# Designing a minibinder against a GIY-YIG domain-containing protein

The target was a GIY-YIG domain-containing protein from Eubacteriales.

Target sequence: MKSPQGFILYRIWYGNCLAYLGRTKQPLQARLRGHMFAKPMHRAIDIHNVTKIEYTEFQSEADMNLYEIYFINLWKPPLNVDDKAKDELSIVLSDCEWKEFVPKNWEEWKNTIDKDNKGVAIWHKLRNEKAVAKGMIE

Starting binder sequence: MSNAEKFEKYMSNEKAREVLAEIVIAVFKKDGINLSLAGARIKVDPIYNGLKPKAEEEETKEFVDFMDEFAKLKGLNVLN

Predicted starting complex, target first:
């Protein structure tokens, strides 16, 4: 089945917390994979905390961009860094229909990330104990 | 040669992987965990898989530099 595609906003839930609001012009499946496998310094979303993903579609890029800023300021999701104002919205935009999306291979993604995380932890241990490694190898 | 290319050369070279396994044994022994060589070899694959998505990052450059140093200590010529 094809992933949603077009001018898309998506929202990611950690239980009852709306954790992140994003936009994409790529297929939603591809965008979500990019989030889950992002480099550590760029990875805001922890796949294991995700409980639900929803999306809405727009007819234009301008509408998508407008609603992105609107929803970021309406909900102030904790994982969004940019575009949050200190004050509150004074306008109310028309409602959007939110639909659930379930990524293909979600459990395989989790398993891959779990293996990767274990490997990185081992590397950090070796890096931190380099002097021990040198002394033992001689 | 890029860091990604060096990373792949080290992690596909049997002698370099064995050096890494020996390092794993030594470091884990310090923590009171005695690994067999077979047990240590199993831990090399997770290191490869965990770092592969990060092949062009500073962290993987650190790993390549680490492997360069130990390859030198063991007299291995993996990159040339």
């Amino acid at each position: 089945m094809k992933s949603p595609q077009g001018f898309i906003l998506y929202r990611i839930w950690y239980g009852n917390c709306l954790a992140y609001l994003g936009r994409t012009k790529q297929p939603l499946q591809a965008r979500l994979r990019g989030h889950m496998f992002a480099k550590p310094m760029h990875r805001a979303i922890d796949i294991h905390n995700v409980t639900k993903i929803e999306y809405t579609e727009f007819q234009s890029e301008a509408d998508m961009n407008l609603y992105e800023i609107y929803f970021i300021n309406l909900w102030k999701p904790p994982l969004n860094v940019d575009d949050k104002a200190k004050d509150e919205l004074s306008i109310v935009l028309s409602d959007c229909e939110w639909k659930e999306f379930v990524p293909k291979n979600w459990e395989e993604w989790k398993n891959t990330i779990d293996k990767d995380n274990k490997g990185v932890a081992i590397w950090h241990k070796l890096r931190n104990e380099k002097a021990v490694a040198k002394g033992m190898i001689e | 040669m890029s860091n990604a290319e060096k990373f792949e050369k080290y992690m596909s070279n049997e002698k370099a992987r064995e050096v890494l396994a020996e390092i794993v044994i030594a470091v884990f022994k310090k923590d009171g965990i005695n690994l067999s060589l077979a047990g240590a070899r199993i831990k090399v694959d997770p290191i490869y898989n965990g770092l592969k998505p990060k092949a062009e990052e500073e962290e993987t450059k650190e790993f390549v530099d680490f492997m360069d140093e130990f390859a030198k200590l063991k007299g291995l010529n993996v990159l040339n």

Every structure and outcome here reflects a computed view of the interface, not a laboratory measurement.

## Binder helix 2 and the target's K125

Trial 1 made the substitutions F28E+K54M in the binder and scored about the same as the start. In helix 2, F28 had rested against the target's K125, and glutamate formed a salt bridge to it instead. Lysine offers both a greasy stem and a charged tip, which may explain why either partner served. In a binder loop, K54 had touched the target's P40, while methionine only grazed V120. The starting design was retained.

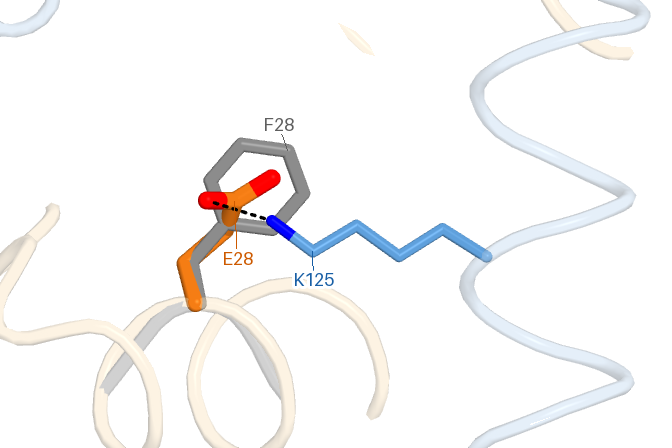
F28E beside the target's K125, with the old side chain in gray, the new one in orange and the target in blue. Only one of the repeated predictions is pictured each time, with dashes for its possible hydrogen bonds; the discussion ignores those that don't recur across predictions.

E22D+D31E, in trial 2, left predicted binding essentially unchanged and was not kept. Both helix 2 substitutions preserved a negative charge. Position 22 still only brushed the target's I137. The longer E31 kept the salt bridge to the target's K125 and lay against that lysine, but also sat near the target's negative E129, so a gain and a cost may have cancelled.

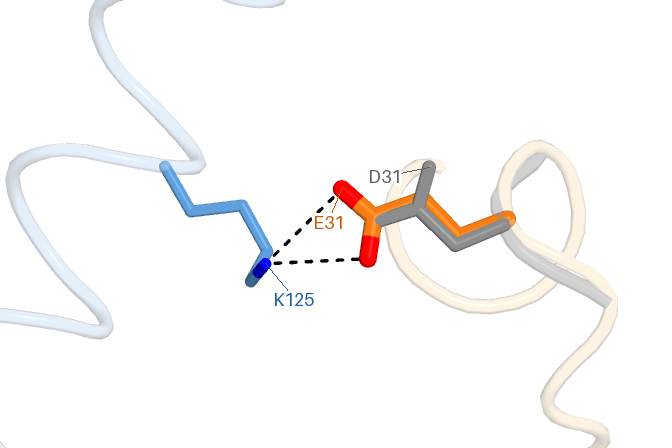
D31E and the target's K125.

## Binder helix 3 and its neighbors

Trial 3, G50R, was predicted to weaken binding. This helix 3 glycine had made glancing contact with the target's D116 and V120, and the arginine variant could not be placed reliably on the target. A nearby aspartate might seem inviting for arginine, but there may have been too little room for a long side chain.

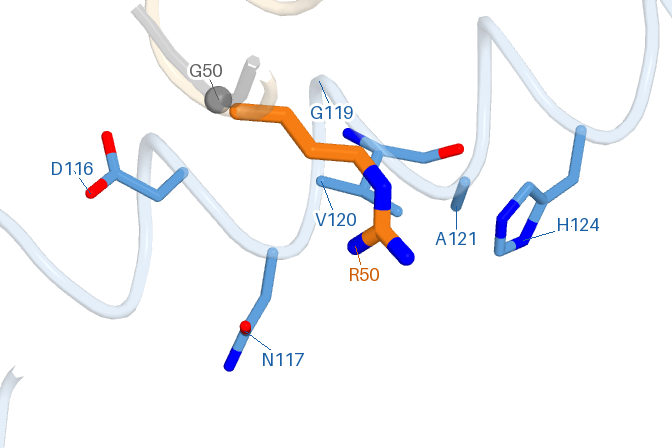
G50R overlaid on the earlier pose, near the target's D116, G119, V120 and H124.

In trial 4, L20Y+D31N+I47T+K54V scored far below the starting design. D31 had formed the salt bridge to the target's K125, and I47 had nestled against the target's I122. The binder's K54 had met the target's P40, and L20 had skimmed its L126. No dependable arrangement emerged for the variant. Losing a charge pair and making a hydrophobic contact more polar are plausible costs, though no substitution could be blamed individually.

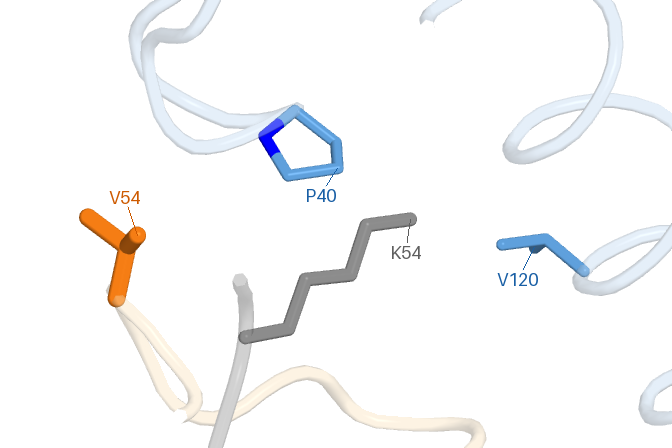
K54V overlaid on the earlier pose, with the target's P40 and V120.

## Around the target's W123, L126 and R127

I47M+F63H followed in trial 5 and was far inferior by the score. The binder's I47 and, in helix 4, F63 had covered the adjacent target residues I122 and W123, respectively. The variant's position on the target was uncertain. Methionine is more flexible than isoleucine and histidine more polar than phenylalanine, so either could have loosened this hydrophobic patch.

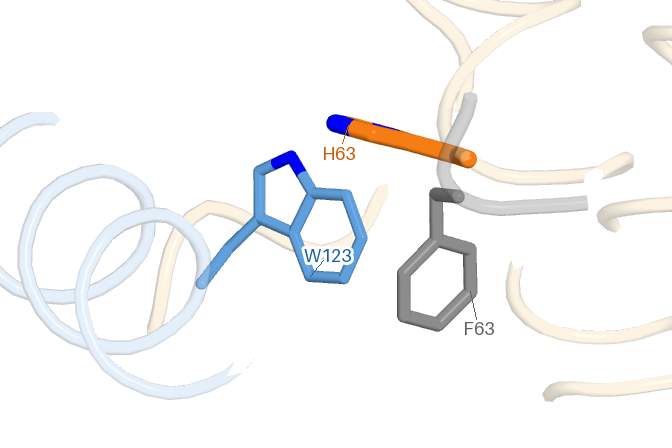
F63H overlaid on the earlier pose, beside the target's W123.

Predicted binding was weaker with D31L+F66E in trial 6. The ring of F66, in helix 4, had lain among the target's W123, L126 and K130, while D31 had paired with the target's K125. The new complex was too uncertain to read contacts from. Leucine cannot make a salt bridge, and glutamate would bring a charge into a largely nonpolar site, so both were reasonable suspects.

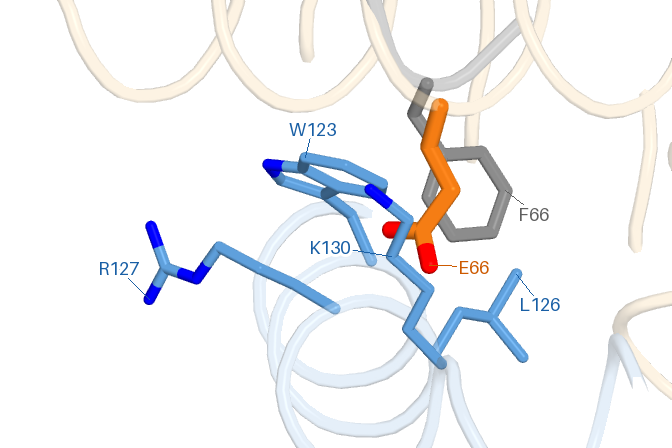
F66E overlaid on the earlier pose, among the target's W123, L126, R127 and K130.

Trial 7 introduced K30R+E62L and scored level with the start, which remained the best design so far. In helix 2, R30 kept contact with the target's V132 but lost the salt bridge to E129. In helix 4, L62 leaned on the target's R127 where glutamate had paired with its charge. The binder's E59 took over that pairing and gained a hydrogen bond to the target's W123, while losing its packing against H124. This reshuffling may have compensated for the lost bridges.

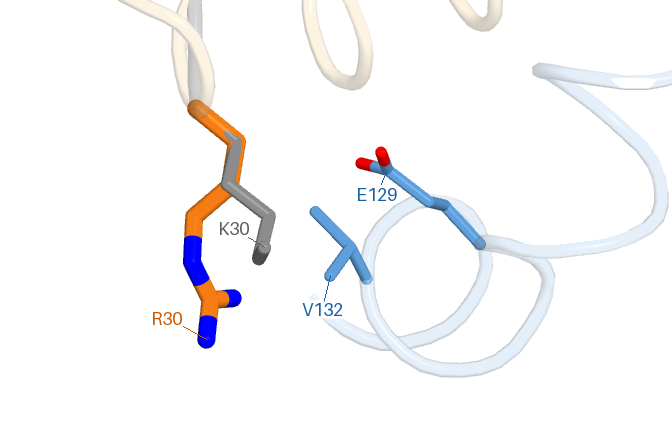
K30R with the target's E129 and V132.

P46N+F66Y, in trial 8, was predicted to strengthen binding and became the best design so far. Y66 preserved the ring's contacts with the target's W123, L126 and K130 and added a hydrogen bond to the backbone of L126. In helix 3, position 46 touched the target only lightly before and after. Elsewhere the binder picked up contacts with the target's V120, V132 and M136, while its E69 stopped packing against the target's K134. The tyrosine hydroxyl is an attractive explanation, but it was never tested apart from P46N.

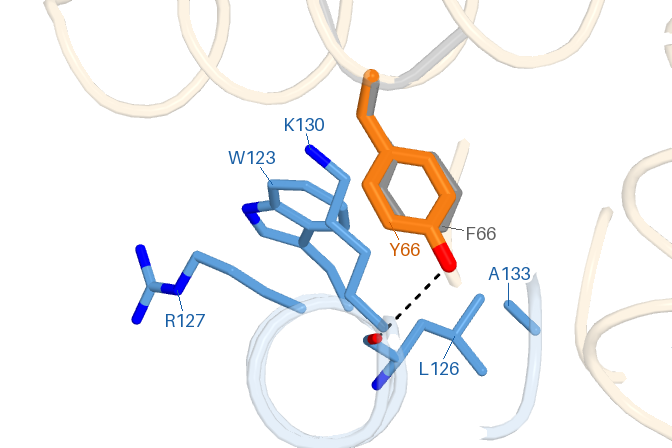
F66Y among the target's W123, L126, R127, K130 and A133.

## Along the target's helices, from D116 to I137

Trial 9 added N13S+I23V+K43F+P53A, scored above the trial 8 design and was carried forward. The binder shifted on the target. In helix 2, V23 met the target's L126 and I137, where isoleucine had met L126, A133 and M136. In helix 3, F43 kept lysine's contact with the target's I122 and also reached K118. Of the loop residues, A53 now touched the target's D116, while S13 made no lasting contact.

The binder's V27 also reached the target's A133, and its I42 reached the target's P78. Less favorably, the target's E129 lost its salt bridge to the binder's K30 and lay close to the binder's D31. Better nonpolar packing may have outweighed these costs, though the credit belongs to the whole set.

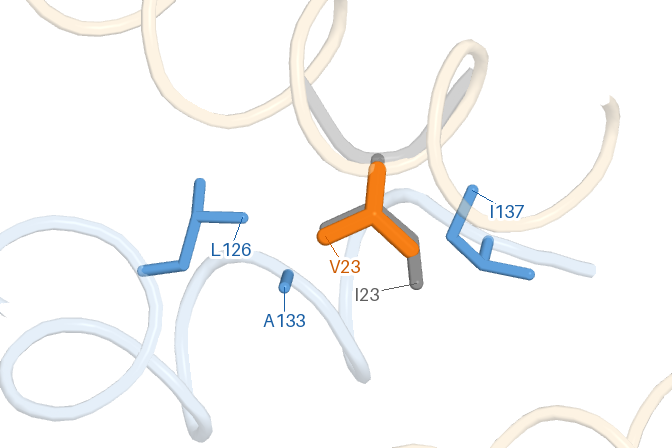
I23V with the target's L126, A133 and I137.

With G39Y+Y66D in trial 10, predicted binding was much weaker. Y66 had contacted the target's W123, L126, R127 and K130, and G39, in helix 3, had just brushed the target's P78. The variant had no trustworthy placement. A short, charged aspartate would be a poor replacement for the ring and its hydrogen bond, and a bulky tyrosine at 39 may have added crowding.

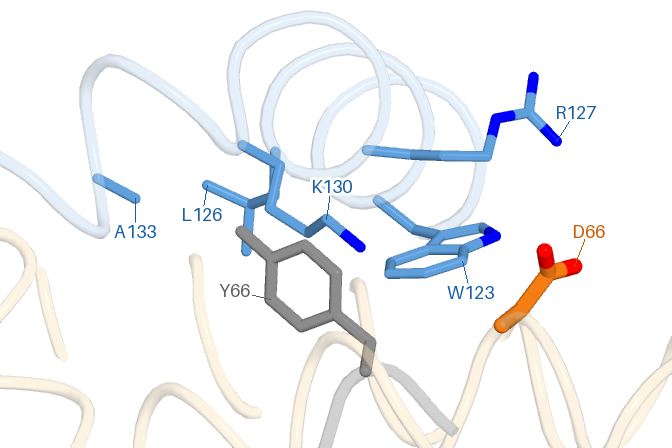
Y66D overlaid on the earlier pose, with the target's W123, L126, R127 and K130.

Trial 11, F63Q, scored far below the best design so far. F63 had rested against the target's W123, and this substitution alone left the binding arrangement unresolved. Polar, flexible glutamine probably could not replace a ring against tryptophan, a reading that also fits the result with the more polar histidine in trial 5.

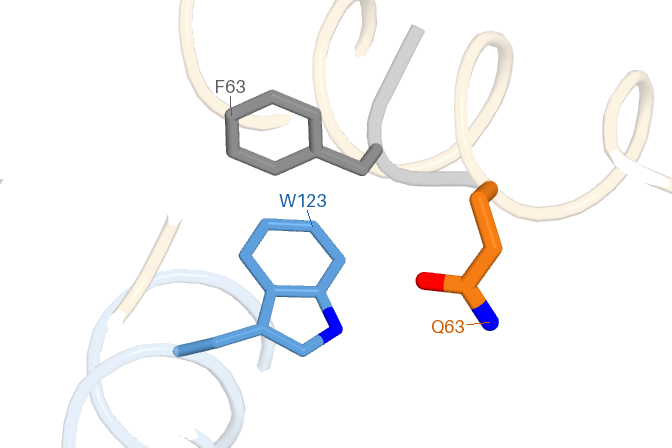
F63Q overlaid on the earlier pose, beside the target's W123.

V27W+K74W, in trial 12, was predicted to weaken binding sharply. In helix 2, V27 had been surrounded by the target's K125, L126, E129 and A133, and in helix 4, K74 had lain against the target's I137. The new contacts could not be established. Tryptophan may have been too large for the valine's niche, although K74W could also have contributed.

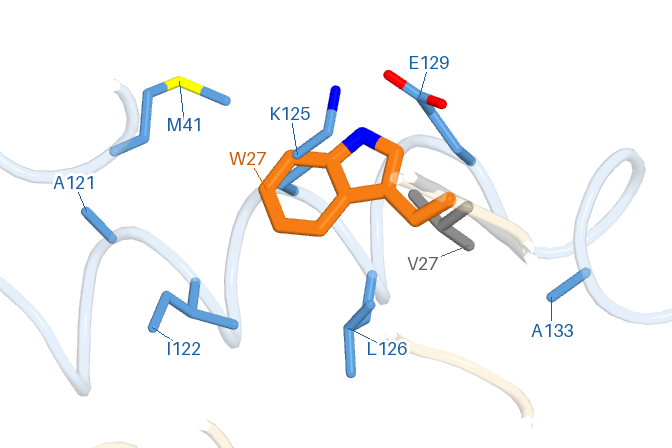
V27W overlaid on the earlier pose, among target residues including K125, L126, E129 and A133.

Trial 13 tried A26V, which made no appreciable difference to the score and was not kept. This helix 2 position held its contact with the target's M136 and added I137, while the binder's A38 settled against the target's P78. The site apparently had room for valine without rewarding the extra contact.

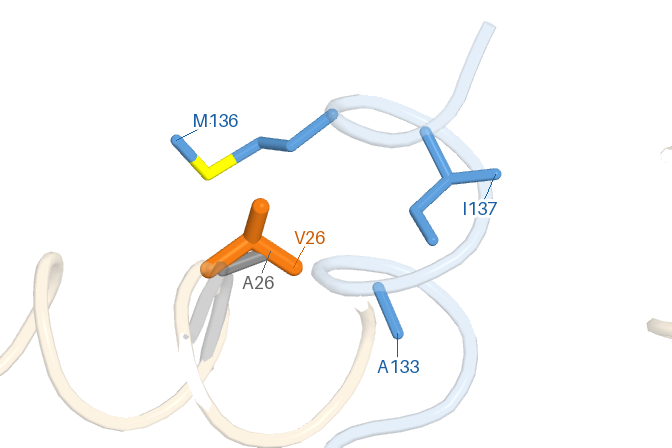
A26V with the target's A133, M136 and I137.

## The start of binder helix 4

In trial 14, E58P was superior by the score and joined the best design so far. Neither residue at 58 made steady contact with the target. Elsewhere, the binder's I42 gained contact with the target's Y14, and its N46 formed a hydrogen bond to the target's N49. The binder's A53 and K54 left the target's D116, and K54 lost a salt bridge to the target's D114. Proline often suits the first turn of a helix, so it may have helped indirectly by shaping the backbone.

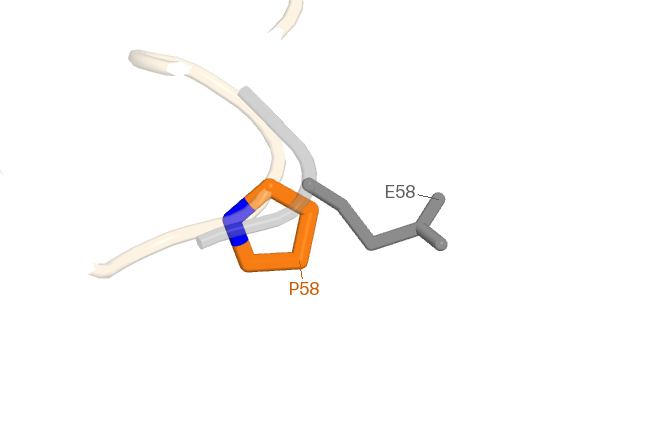
E58P, with no target residue close enough to be drawn.

## The target's K125, L126 and E129

D31E+A38M scored below the new best design in trial 15. E31 kept the salt bridge to the target's K125, lay along that lysine and stayed near the like-charged E129, while the binder's F28 lost its own contact with K125. In helix 3, M38 pressed against the target's P78, which alanine had only skimmed. Because D31E was tolerated in trial 2, suspicion leans toward methionine, but the background differed and neither substitution was tested alone.

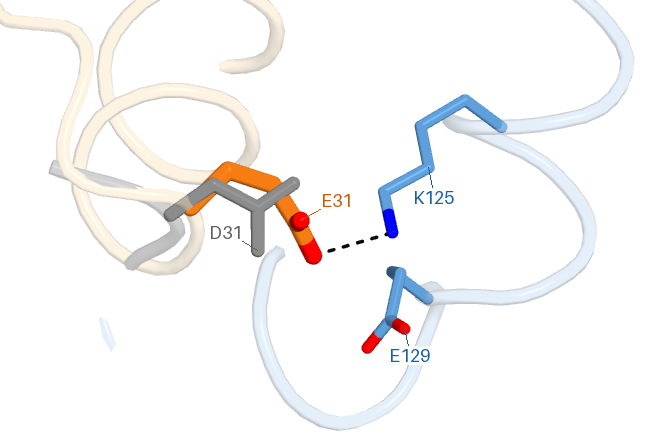
D31E with the target's K125 and E129.

Trial 16, V23L+V27T, gave weaker predicted binding. Position 23 traded the target's L126 for I137. T27 stayed against the target's K125, L126 and E129 but lost A133, and the binder's Y66 lost its hydrogen bond to the target backbone. A larger residue at 23, a more polar one at 27, or both may have disturbed the fit around the target's L126.

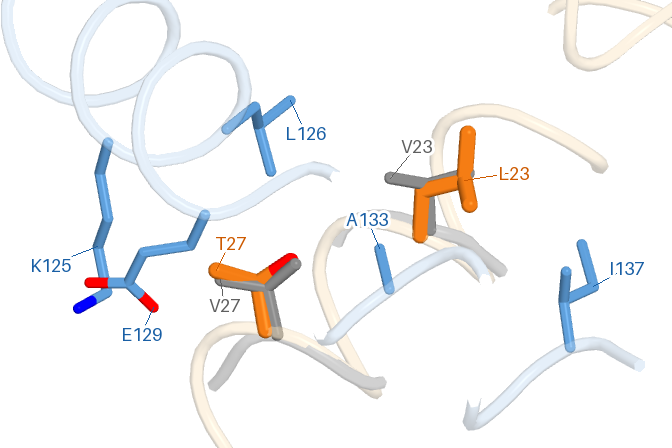
V23L and V27T with the target's K125, L126, E129, A133 and I137.

D31K+Y66M, in trial 17, was far inferior by the score. The variant could not be positioned with any certainty. Lysine at 31 would face the target's K125 with a like charge where aspartate had made a salt bridge. Methionine at 66 is hydrophobic but lacks the ring that had met the target's W123, L126 and K130, as well as the hydroxyl. Either substitution could account for the drop.

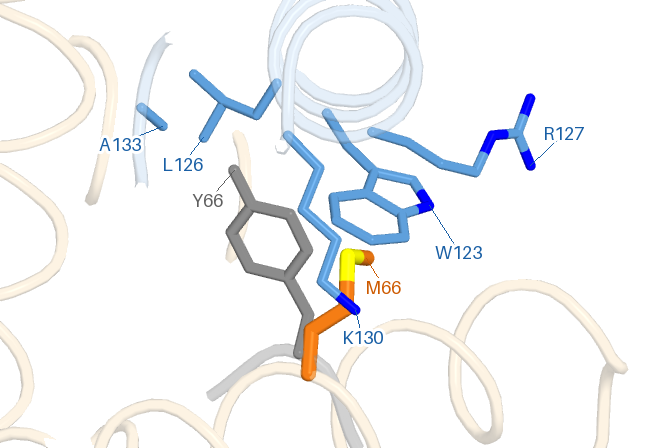
Y66M overlaid on the earlier pose, with the target's W123, L126, R127 and K130.

## The loop between binder helices 3 and 4

Trial 18, E56D+E57D, was predicted to strengthen binding and was kept. Both loop residues became shorter and stayed negative. Neither had a steady target partner before or after, so the contacts do not explain the gain.

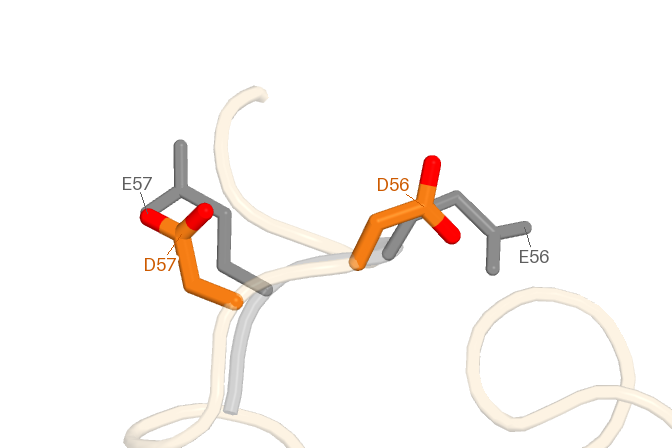
E56D and E57D, with no target residue close enough to be drawn.

## The whole interface

The trial 18 design was the best overall, carrying N13S+I23V+K43F+P46N+P53A+E56D+E57D+E58P+F66Y. It scored far above the start, and its interface was predicted with confidence.

Final binder sequence: MSNAEKFEKYMSSEKAREVLAEVVIAVFKKDGINLSLAGARIFVDNIYNGLKAKADDPETKEFVDYMDEFAKLKGLNVLN

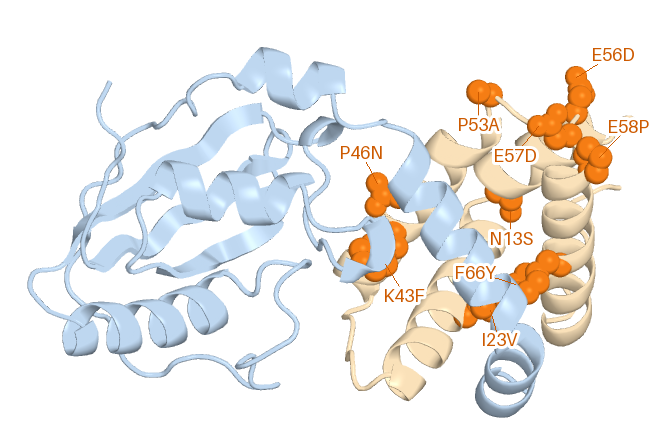
The final complex, with the target in pale blue, the binder in pale orange and side chains that differ from the start as orange spheres.

The predictions favored a hydrophobic binder face over the target's I122, W123, L126, A133 and I137. The clearest evidence was for phenylalanine at binder position 63, against the target's W123. Tyrosine at 66 supplied both a ring and a hydrogen bond to the target backbone. Compact valines at 23 and 27 flanked the target's L126, and F43 and I47 covered its I122, although these positions were only changed alongside others. The binder's V24, I42, L51 and F70 added nonpolar contacts but were never varied.

Around that core, the favored design kept an acid at 31 for the target's K125, with the binder's E62 and E69 pairing with the target's R127, K130 and K134. The binder's N46 hydrogen-bonded to the target's D46 and N49. Binder positions 26, 28, 30 and 62 tolerated the alternatives tried, while proline at 58 and the aspartate pair at 56 and 57 were favored without steady target contact.

The predictions argued against polar replacements at binder position 63 and arginine at 50. With less certainty, because the substitutions came in groups, they also disfavored losing the ring at 66, removing or reversing the charge at 31, replacing I47, putting a bulky or polar residue at 27, and adding bulk at 38 or 39.